Reshaping an antibody against a Paenibacillus HxlR family regulator

The starting design was an antibody Fv modelled across helices, strands and a loop of an HxlR family transcriptional regulator from Paenibacillus.

Target: MTTAKSSNNYIPKTPLTIECNVEKTLEVLGGKWAFLVLRELFDGTQRFGALQRKITNVSPRALTSTLRHLEEHGVLERHVFPTVPVTVEYSLTPKGEDLHQILKEMKLWSAKWT

Starting design: VH: QVQLQESGAEVMKPGASVKISCKATGYEIIQYFMEWVKQRPGHGLEWIGEIDPAEGLTYYNEKFKGKATFTADTSSNTAYMQLSSLTSEDSAVYYCARWSREEAYWGQGTTLTVSS VL: DIELTQSPATLSVTPGDSVSLSCRASQSVSSYLHWYQQKSHESPRLLIKYASESVSGIPSRFSGSGSGTDFTLSINSVETEDFGMYFCQQRYDDTFTFGGGTKLEIK

The two are predicted to dock like this:
Amino acid sequence: MTTAKSSNNYIPKTPLTIECNVEKTLEVLGGKWAFLVLRELFDGTQRFGALQRKITNVSPRALTSTLRHLEEHGVLERHVFPTVPVTVEYSLTPKGEDLHQILKEMKLWSAKWT
Amino acid sequence: QVQLQESGAEVMKPGASVKISCKATGYEIIQYFMEWVKQRPGHGLEWIGEIDPAEGLTYYNEKFKGKATFTADTSSNTAYMQLSSLTSEDSAVYYCARWSREEAYWGQGTTLTVSS
Amino acid sequence: DIELTQSPATLSVTPGDSVSLSCRASQSVSSYLHWYQQKSHESPRLLIKYASESVSGIPSRFSGSGSGTDFTLSINSVETEDFGMYFCQQRYDDTFTFGGGTKLEIK
């Protein structure tokens, strides 16, 4: 986990409450841009410039922060190839791929009820 | 073994510029961001900003925009920070650092003294 | 910028005591709060990452807890090599800020 794990009890204003597993998922998906980055990566490996062009209005800093967040949670990997010029690619891990089905179900629910 | 080796201490006059180096061994700098941190004697730590040597992206704490400029030379595996228009408030120890999910590595620090 | 307030500013203890150091954020940083130790004339050393996760090579007497805005570093049975400065850092937003530090000193 590291990305994160186990001892991951959050202590709200009242001590000793235990964070539910859904809240941990929301930490991964939290942030304005995380869903949009994931959506593009479900289509396969992407470079930074491609993500920036595909995600309307994301700044380079916001995209950098979002990619780092997802990488730190083990959802994507950043692959750096020592080509000339250097090539950097982002792709989903197996953990990240598993989010695809979850987000599909959320979309279906939303389509039905909203 | 990862190590970050910074250039030696500097004594500068007000108005000058200085360039501090951070040479990485044990990994390729294109793999991670390199960060820079300021520490004045007896004070806390201030994050100056970071550079992604692979993509050429630089991000600065607003407080240091116009003061600090980051570059990197991938062929020598070395990151640089230039500080311009030096004043006595720039007198500090400056660290380079590399952060990852697993661990953090810090340079030994470069002491900068700005005096007339 | 997210401000981190550490308390107390100085904590004087005898080796063998157990202590807690506080770090409070001006807004939620989720679990993206990290703790560093800095001994005199040394670079900072990462002690605890992501509020409560252990770091390889750090003695188990160091532990962290909290989330959101309130965080604690605990040192169980302080040893003489533990005296020095302790800083928290948030890495939640776009500017990674540090707390002002807590000095742990011998009583």

With each chain numbered sequentially, heavy-chain I30, E55 and L57 lay over a nonpolar patch formed by target F48, V80, P82, V86 and V88. Acidic antibody residues met target R61, R68 and R78, while light-chain tyrosines reached target H69, E72 and H73. All structures and binding changes here came from a model's predictions for each variant, and none was measured.

The first variant combined heavy-chain F33R with light-chain D94G. F33 had rested on target T64, while D94 had formed a salt bridge to target R61 and a hydrogen bond to target S65. Computed binding went down sharply, and the model found no reliable placement. Adding a positive charge and removing a negative one probably suited this arginine-rich surface poorly.

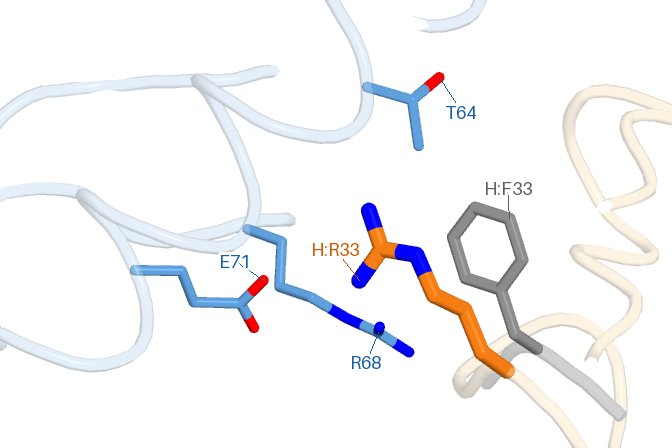
Heavy-chain F33R is shown near target T64, R68 and E71, with the old side chain gray, the new one orange and target residues blue. Throughout, dashed lines are the polar contacts of just the one model drawn; the text goes by what most predictions agree on, which may be fewer bonds.

Next, heavy-chain W99F was paired with light-chain S31D. The old residues had only grazed target E72 and E27, respectively. Predicted affinity decreased from the starting level. Neither replacement held a lasting contact, and the contacts offered no clear explanation.

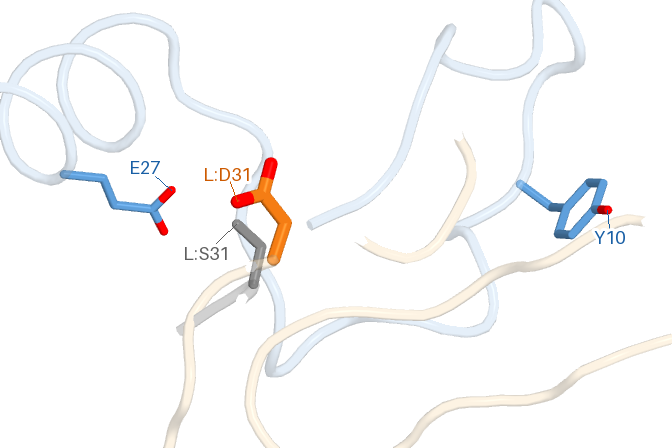
Light-chain S31D is shown with target Y10 and E27.

Heavy-chain W99F was then tried with light-chain S52T, at a position with no regular target contact. Computed binding went down. Neither new residue engaged the target, though light-chain Y32 gained packing against target H73. As the swap shared with the previous variant, W99F was the likelier cause.

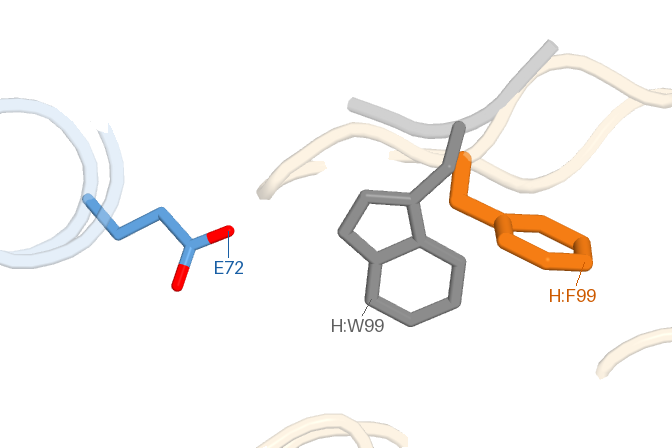
Heavy-chain W99F is shown beside target E72.

Another variant joined heavy-chain R101A, where the arginine had leaned on target E72, to light-chain D94G beside target R61 and S65. By the model, it was far less likely to bind than the start. No dependable pose emerged, possibly because both swaps removed charges that complemented the target.

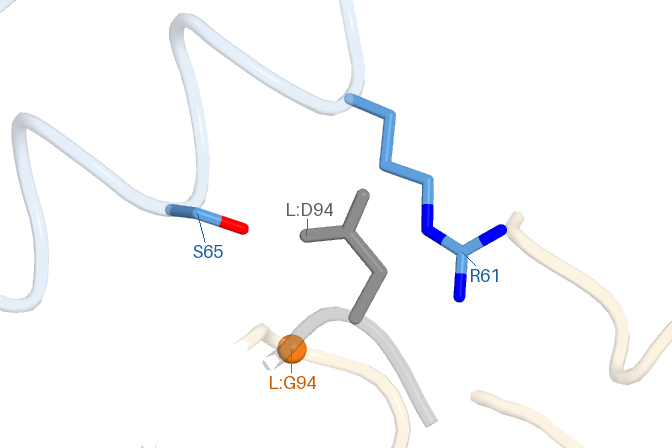
Light-chain D94G appears with target R61 and S65.

Heavy-chain E55L came with light-chain S52D. E55, in CDR-H2, had packed against target F48 and V88, while S52 had no steady partner. Predicted affinity increased, making this the best design so far, and both swaps were carried forward. L55 kept the same neighbors, and light-chain D52 made no lasting contact. Leucine plausibly suited the greasy patch better than a charged glutamate, although the swaps were not tested separately.

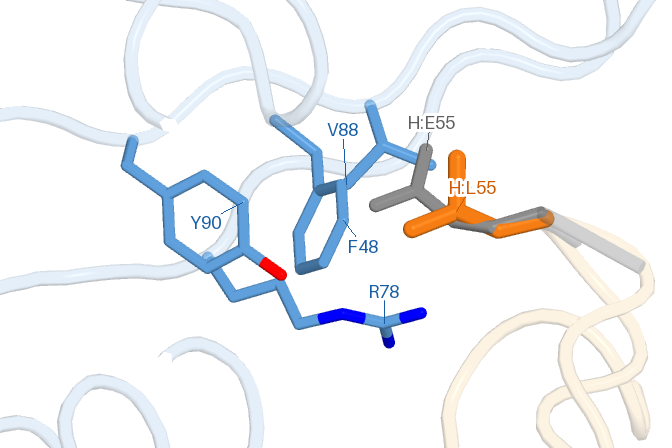
Heavy-chain E55L is shown among target F48, R78, V88 and Y90.

On that background came heavy-chain E50D and A54K. E50 had formed salt bridges with target R61 and R68, and A54 had brushed target R78, V80, V86 and V88. Computed binding went down steeply, leaving no trustworthy pose. The shorter aspartate may have fallen short of the arginines, and lysine may have crowded the valines or repelled R78.

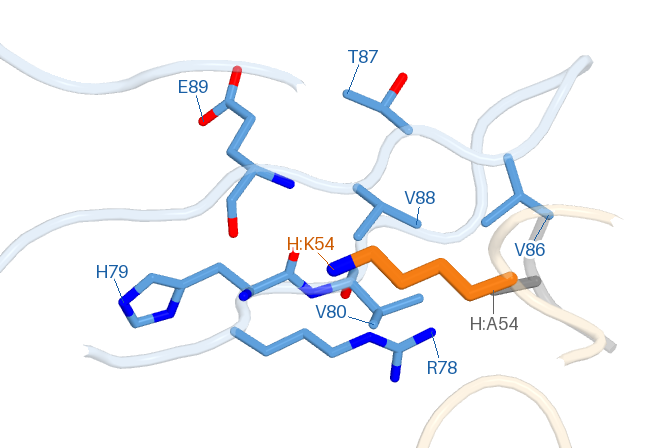
Heavy-chain A54K is laid onto the earlier design's pose near target R78, V80, V86 and V88.

Heavy-chain Q31L and F33R changed CDR-H1, where Q31 had made a backbone hydrogen bond to target R78 and F33 had touched target T64. Predicted affinity decreased greatly. The model could not settle on a placement, as in the earlier F33R variant, suggesting that arginine was unwelcome so near target R68.

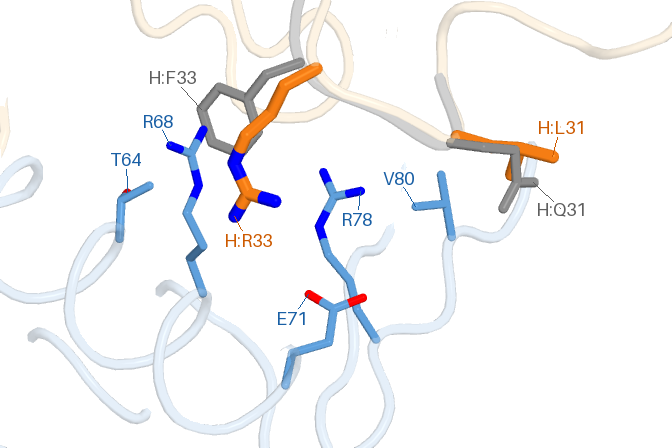
Heavy-chain F33R and Q31L appear with target T64, R68, E71, R78 and V80.

The next variant carried light-chain Y32S, D94F and T95Q. Y32 had hydrogen-bonded to target H69 and H73, D94 had held target R61 and S65, and T95 had no stable contact. Computed binding went up, and all three swaps entered the best design so far. F94 packed against R61 without the former polar bonds, while S32 and Q95 had no firm partners. The contacts did not explain the gain, but the lost bonds were evidently dispensable in this combination.

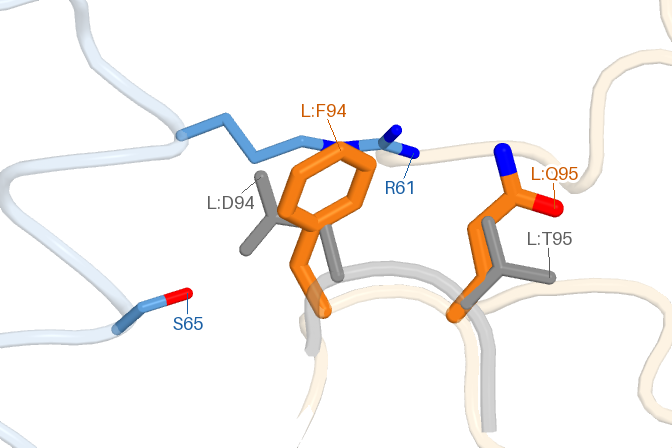
Light-chain D94F and T95Q are shown with target R61 and S65.

Heavy-chain Y32E, E50D and A54V followed. Y32 had skimmed target R78, E50 had paired with target R68, and A54 had lightly met R78 and the nearby target valines. The model rated this variant much less likely to bind and gave it no convincing pose. Shortening residue 50 or enlarging residue 54 may again have spoiled the fit, though Y32E could also have contributed.

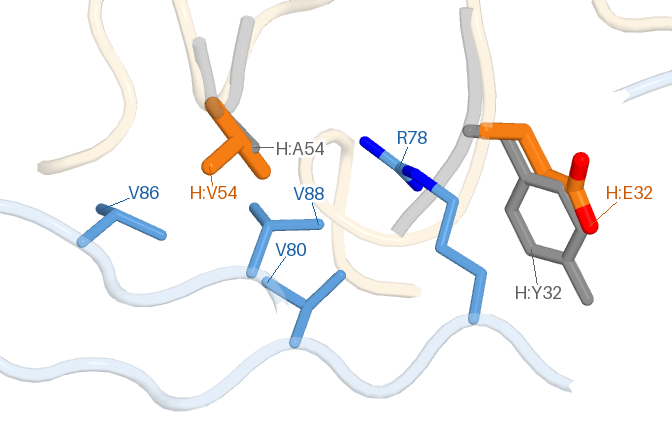
Heavy-chain A54V and Y32E are overlaid on the earlier design's pose beside target R78, V80, V86 and V88.

Heavy-chain Y59R and light-chain Y50K each replaced a tyrosine. Y59 had lain against target P60, R61 and T64, hydrogen-bonding to T64 and the P60 backbone, while Y50 had hydrogen-bonded to target E72. Predicted affinity decreased sharply, and the placement became uncertain. Flexible, positive side chains probably could not reproduce the rings' shape and hydroxyl positions, and R59 risked repelling target R61.

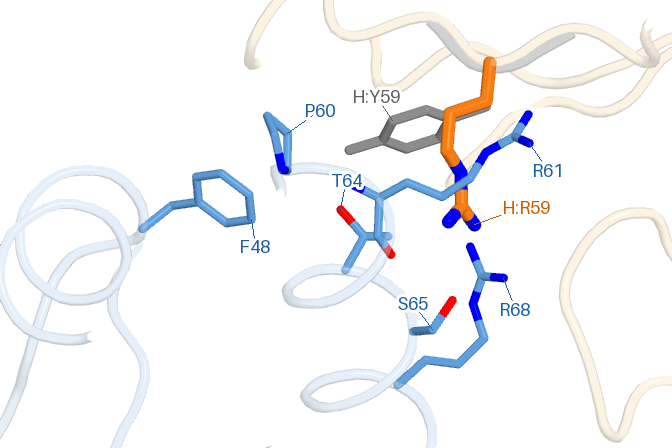
Heavy-chain Y59R is placed on the earlier design's pose near target P60, R61 and T64.

Heavy-chain E28P was combined with light-chain F94D. E28 had made no sustained contact, and F94 had rested against target R61. Predicted affinity increased, and both swaps were kept in the new best design so far. The restored D94 still packed against R61 and regained its salt bridge and backbone hydrogen bond there. P28 did not engage the target but may have stiffened CDR-H1, so either swap could have helped.

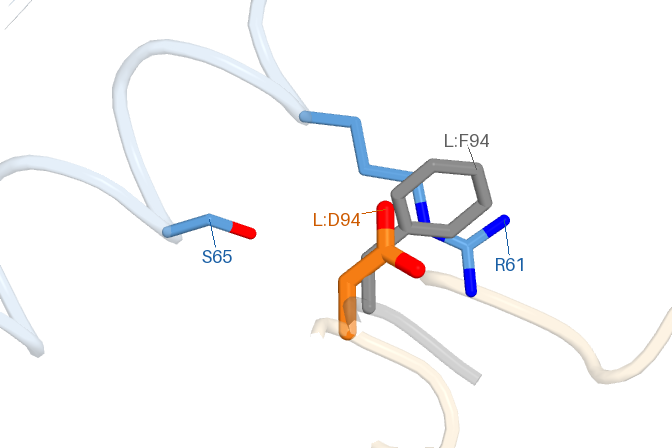
Light-chain F94D is shown beside target R61 and S65.

Heavy-chain F33E and A54L were then tried with light-chain Q95R. F33 had packed against target T64, A54 had bordered target R78 and the valines, and Q95 had grazed target R61. Computed binding went far down, with no reliable pose. Both charges had now fared badly at position 33, hinting that the ring mattered, although neither was tested alone.

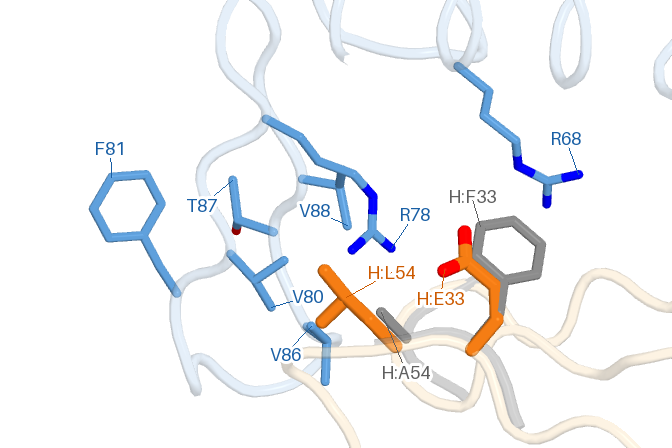
Heavy-chain F33E and A54L are laid onto the earlier design's pose near target R68, R78, V80, V86 and V88.

Heavy-chain Y32S and D52T accompanied light-chain D94G. Y32 had brushed target R78, while D52 and D94 had formed salt bridges to target R78 and R61, respectively. There was a large decrease in predicted affinity. S32 still brushed R78 and G94 kept the backbone bond to R61, but both salt bridges vanished, which likely drove the decline. Elsewhere, heavy-chain F33 shifted from target T64 to R68, and heavy-chain E50 gained a bridge to R61.

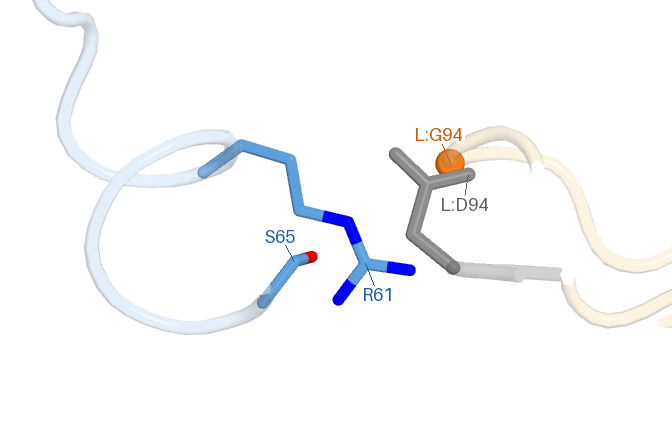
Light-chain D94G is drawn with target R61 and S65.

Heavy-chain A54P was paired with light-chain S31G. A54 had sat lightly against target R78 and the valines, and S31 had no consistent partner. The variant was less likely to bind, by the model. P54 packed against target V86 and V88, but light-chain D94 lost its backbone bond to target R61. Altered loop geometry from either swap may have outweighed the added packing.

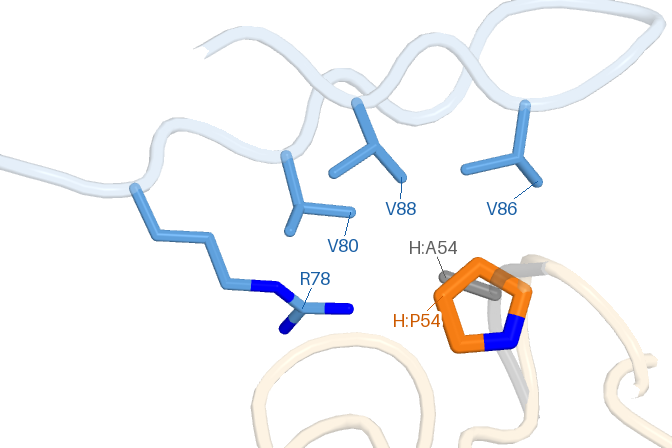
Heavy-chain A54P appears among target R78, V80, V86 and V88.

Heavy-chain I30T and W99F came next. I30 had nestled against target V80, P82 and V86, and W99 had just reached target E72. Computed binding went down a long way. T30 traded that packing for a backbone hydrogen bond to target R78, F99 held no steady contact, and light-chain F96 came off target R68. Losing nonpolar packing probably added to the cost suspected for W99F.

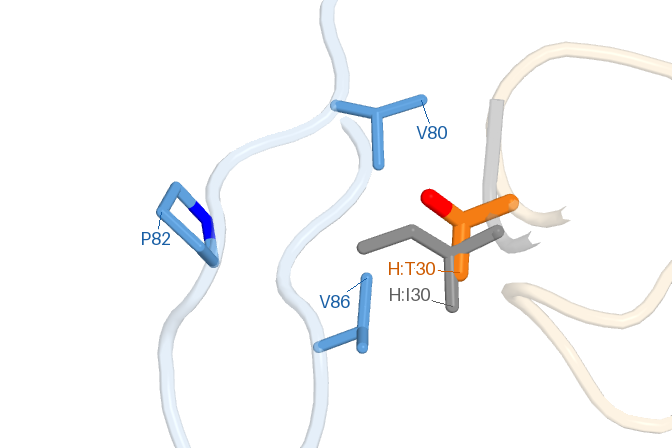
Heavy-chain I30T is shown with target V80, P82 and V86.

Heavy-chain D52R and light-chain D94N replaced the aspartates that had paired with target R78 and R61. Predicted affinity decreased steeply, and the model could not place the antibody with confidence. Reversing one charge and neutralizing the other likely created repulsion at R78 and weakened the attraction to R61.

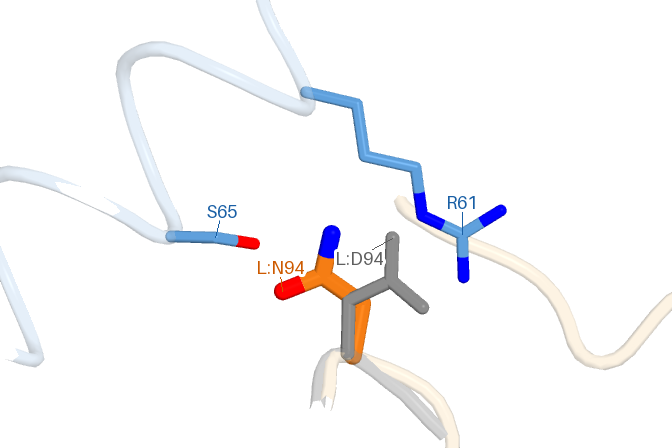
Light-chain D94N is overlaid on the earlier design's pose beside target R61 and S65.

The best design overall carried heavy-chain E28P and E55L with light-chain Y32S, S52D and T95Q, and light-chain position 94 was back to aspartate. Its predicted affinity was far above that of the start, and its interface was modelled with confidence.

Final design: VH: QVQLQESGAEVMKPGASVKISCKATGYPIIQYFMEWVKQRPGHGLEWIGEIDPALGLTYYNEKFKGKATFTADTSSNTAYMQLSSLTSEDSAVYYCARWSREEAYWGQGTTLTVSS VL: DIELTQSPATLSVTPGDSVSLSCRASQSVSSSLHWYQQKSHESPRLLIKYADESVSGIPSRFSGSGSGTDFTLSINSVETEDFGMYFCQQRYDDQFTFGGGTKLEIK

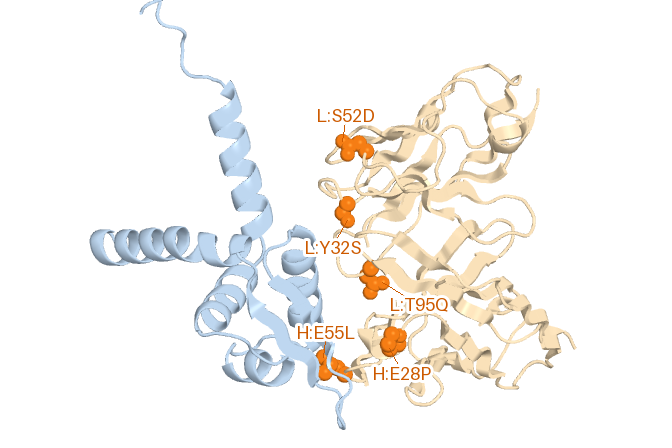
The final complex is shown with the target pale blue, the antibody pale orange and side chains that differ from the start as orange spheres.

Taken together, the predictions favored acidic partners for the target's arginines: heavy-chain E50 for R68, heavy-chain D52 for R78 and light-chain D94 for R61, although phenylalanine also served at 94. They favored nonpolar heavy-chain I30, L55 and L57 over the patch around target F48 and the valines. Aromatic residues completed the site, with heavy-chain F33 and Y59 at target T64, light-chain Y50 at target E72 and light-chain F96 at target R68. Because swaps always came in groups, these preferences remained inferences. The predictions argued against shortening heavy-chain E50, enlarging heavy-chain A54, shrinking heavy-chain W99, making heavy-chain I30 or F33 polar, or bringing new positive charge near the target's arginines.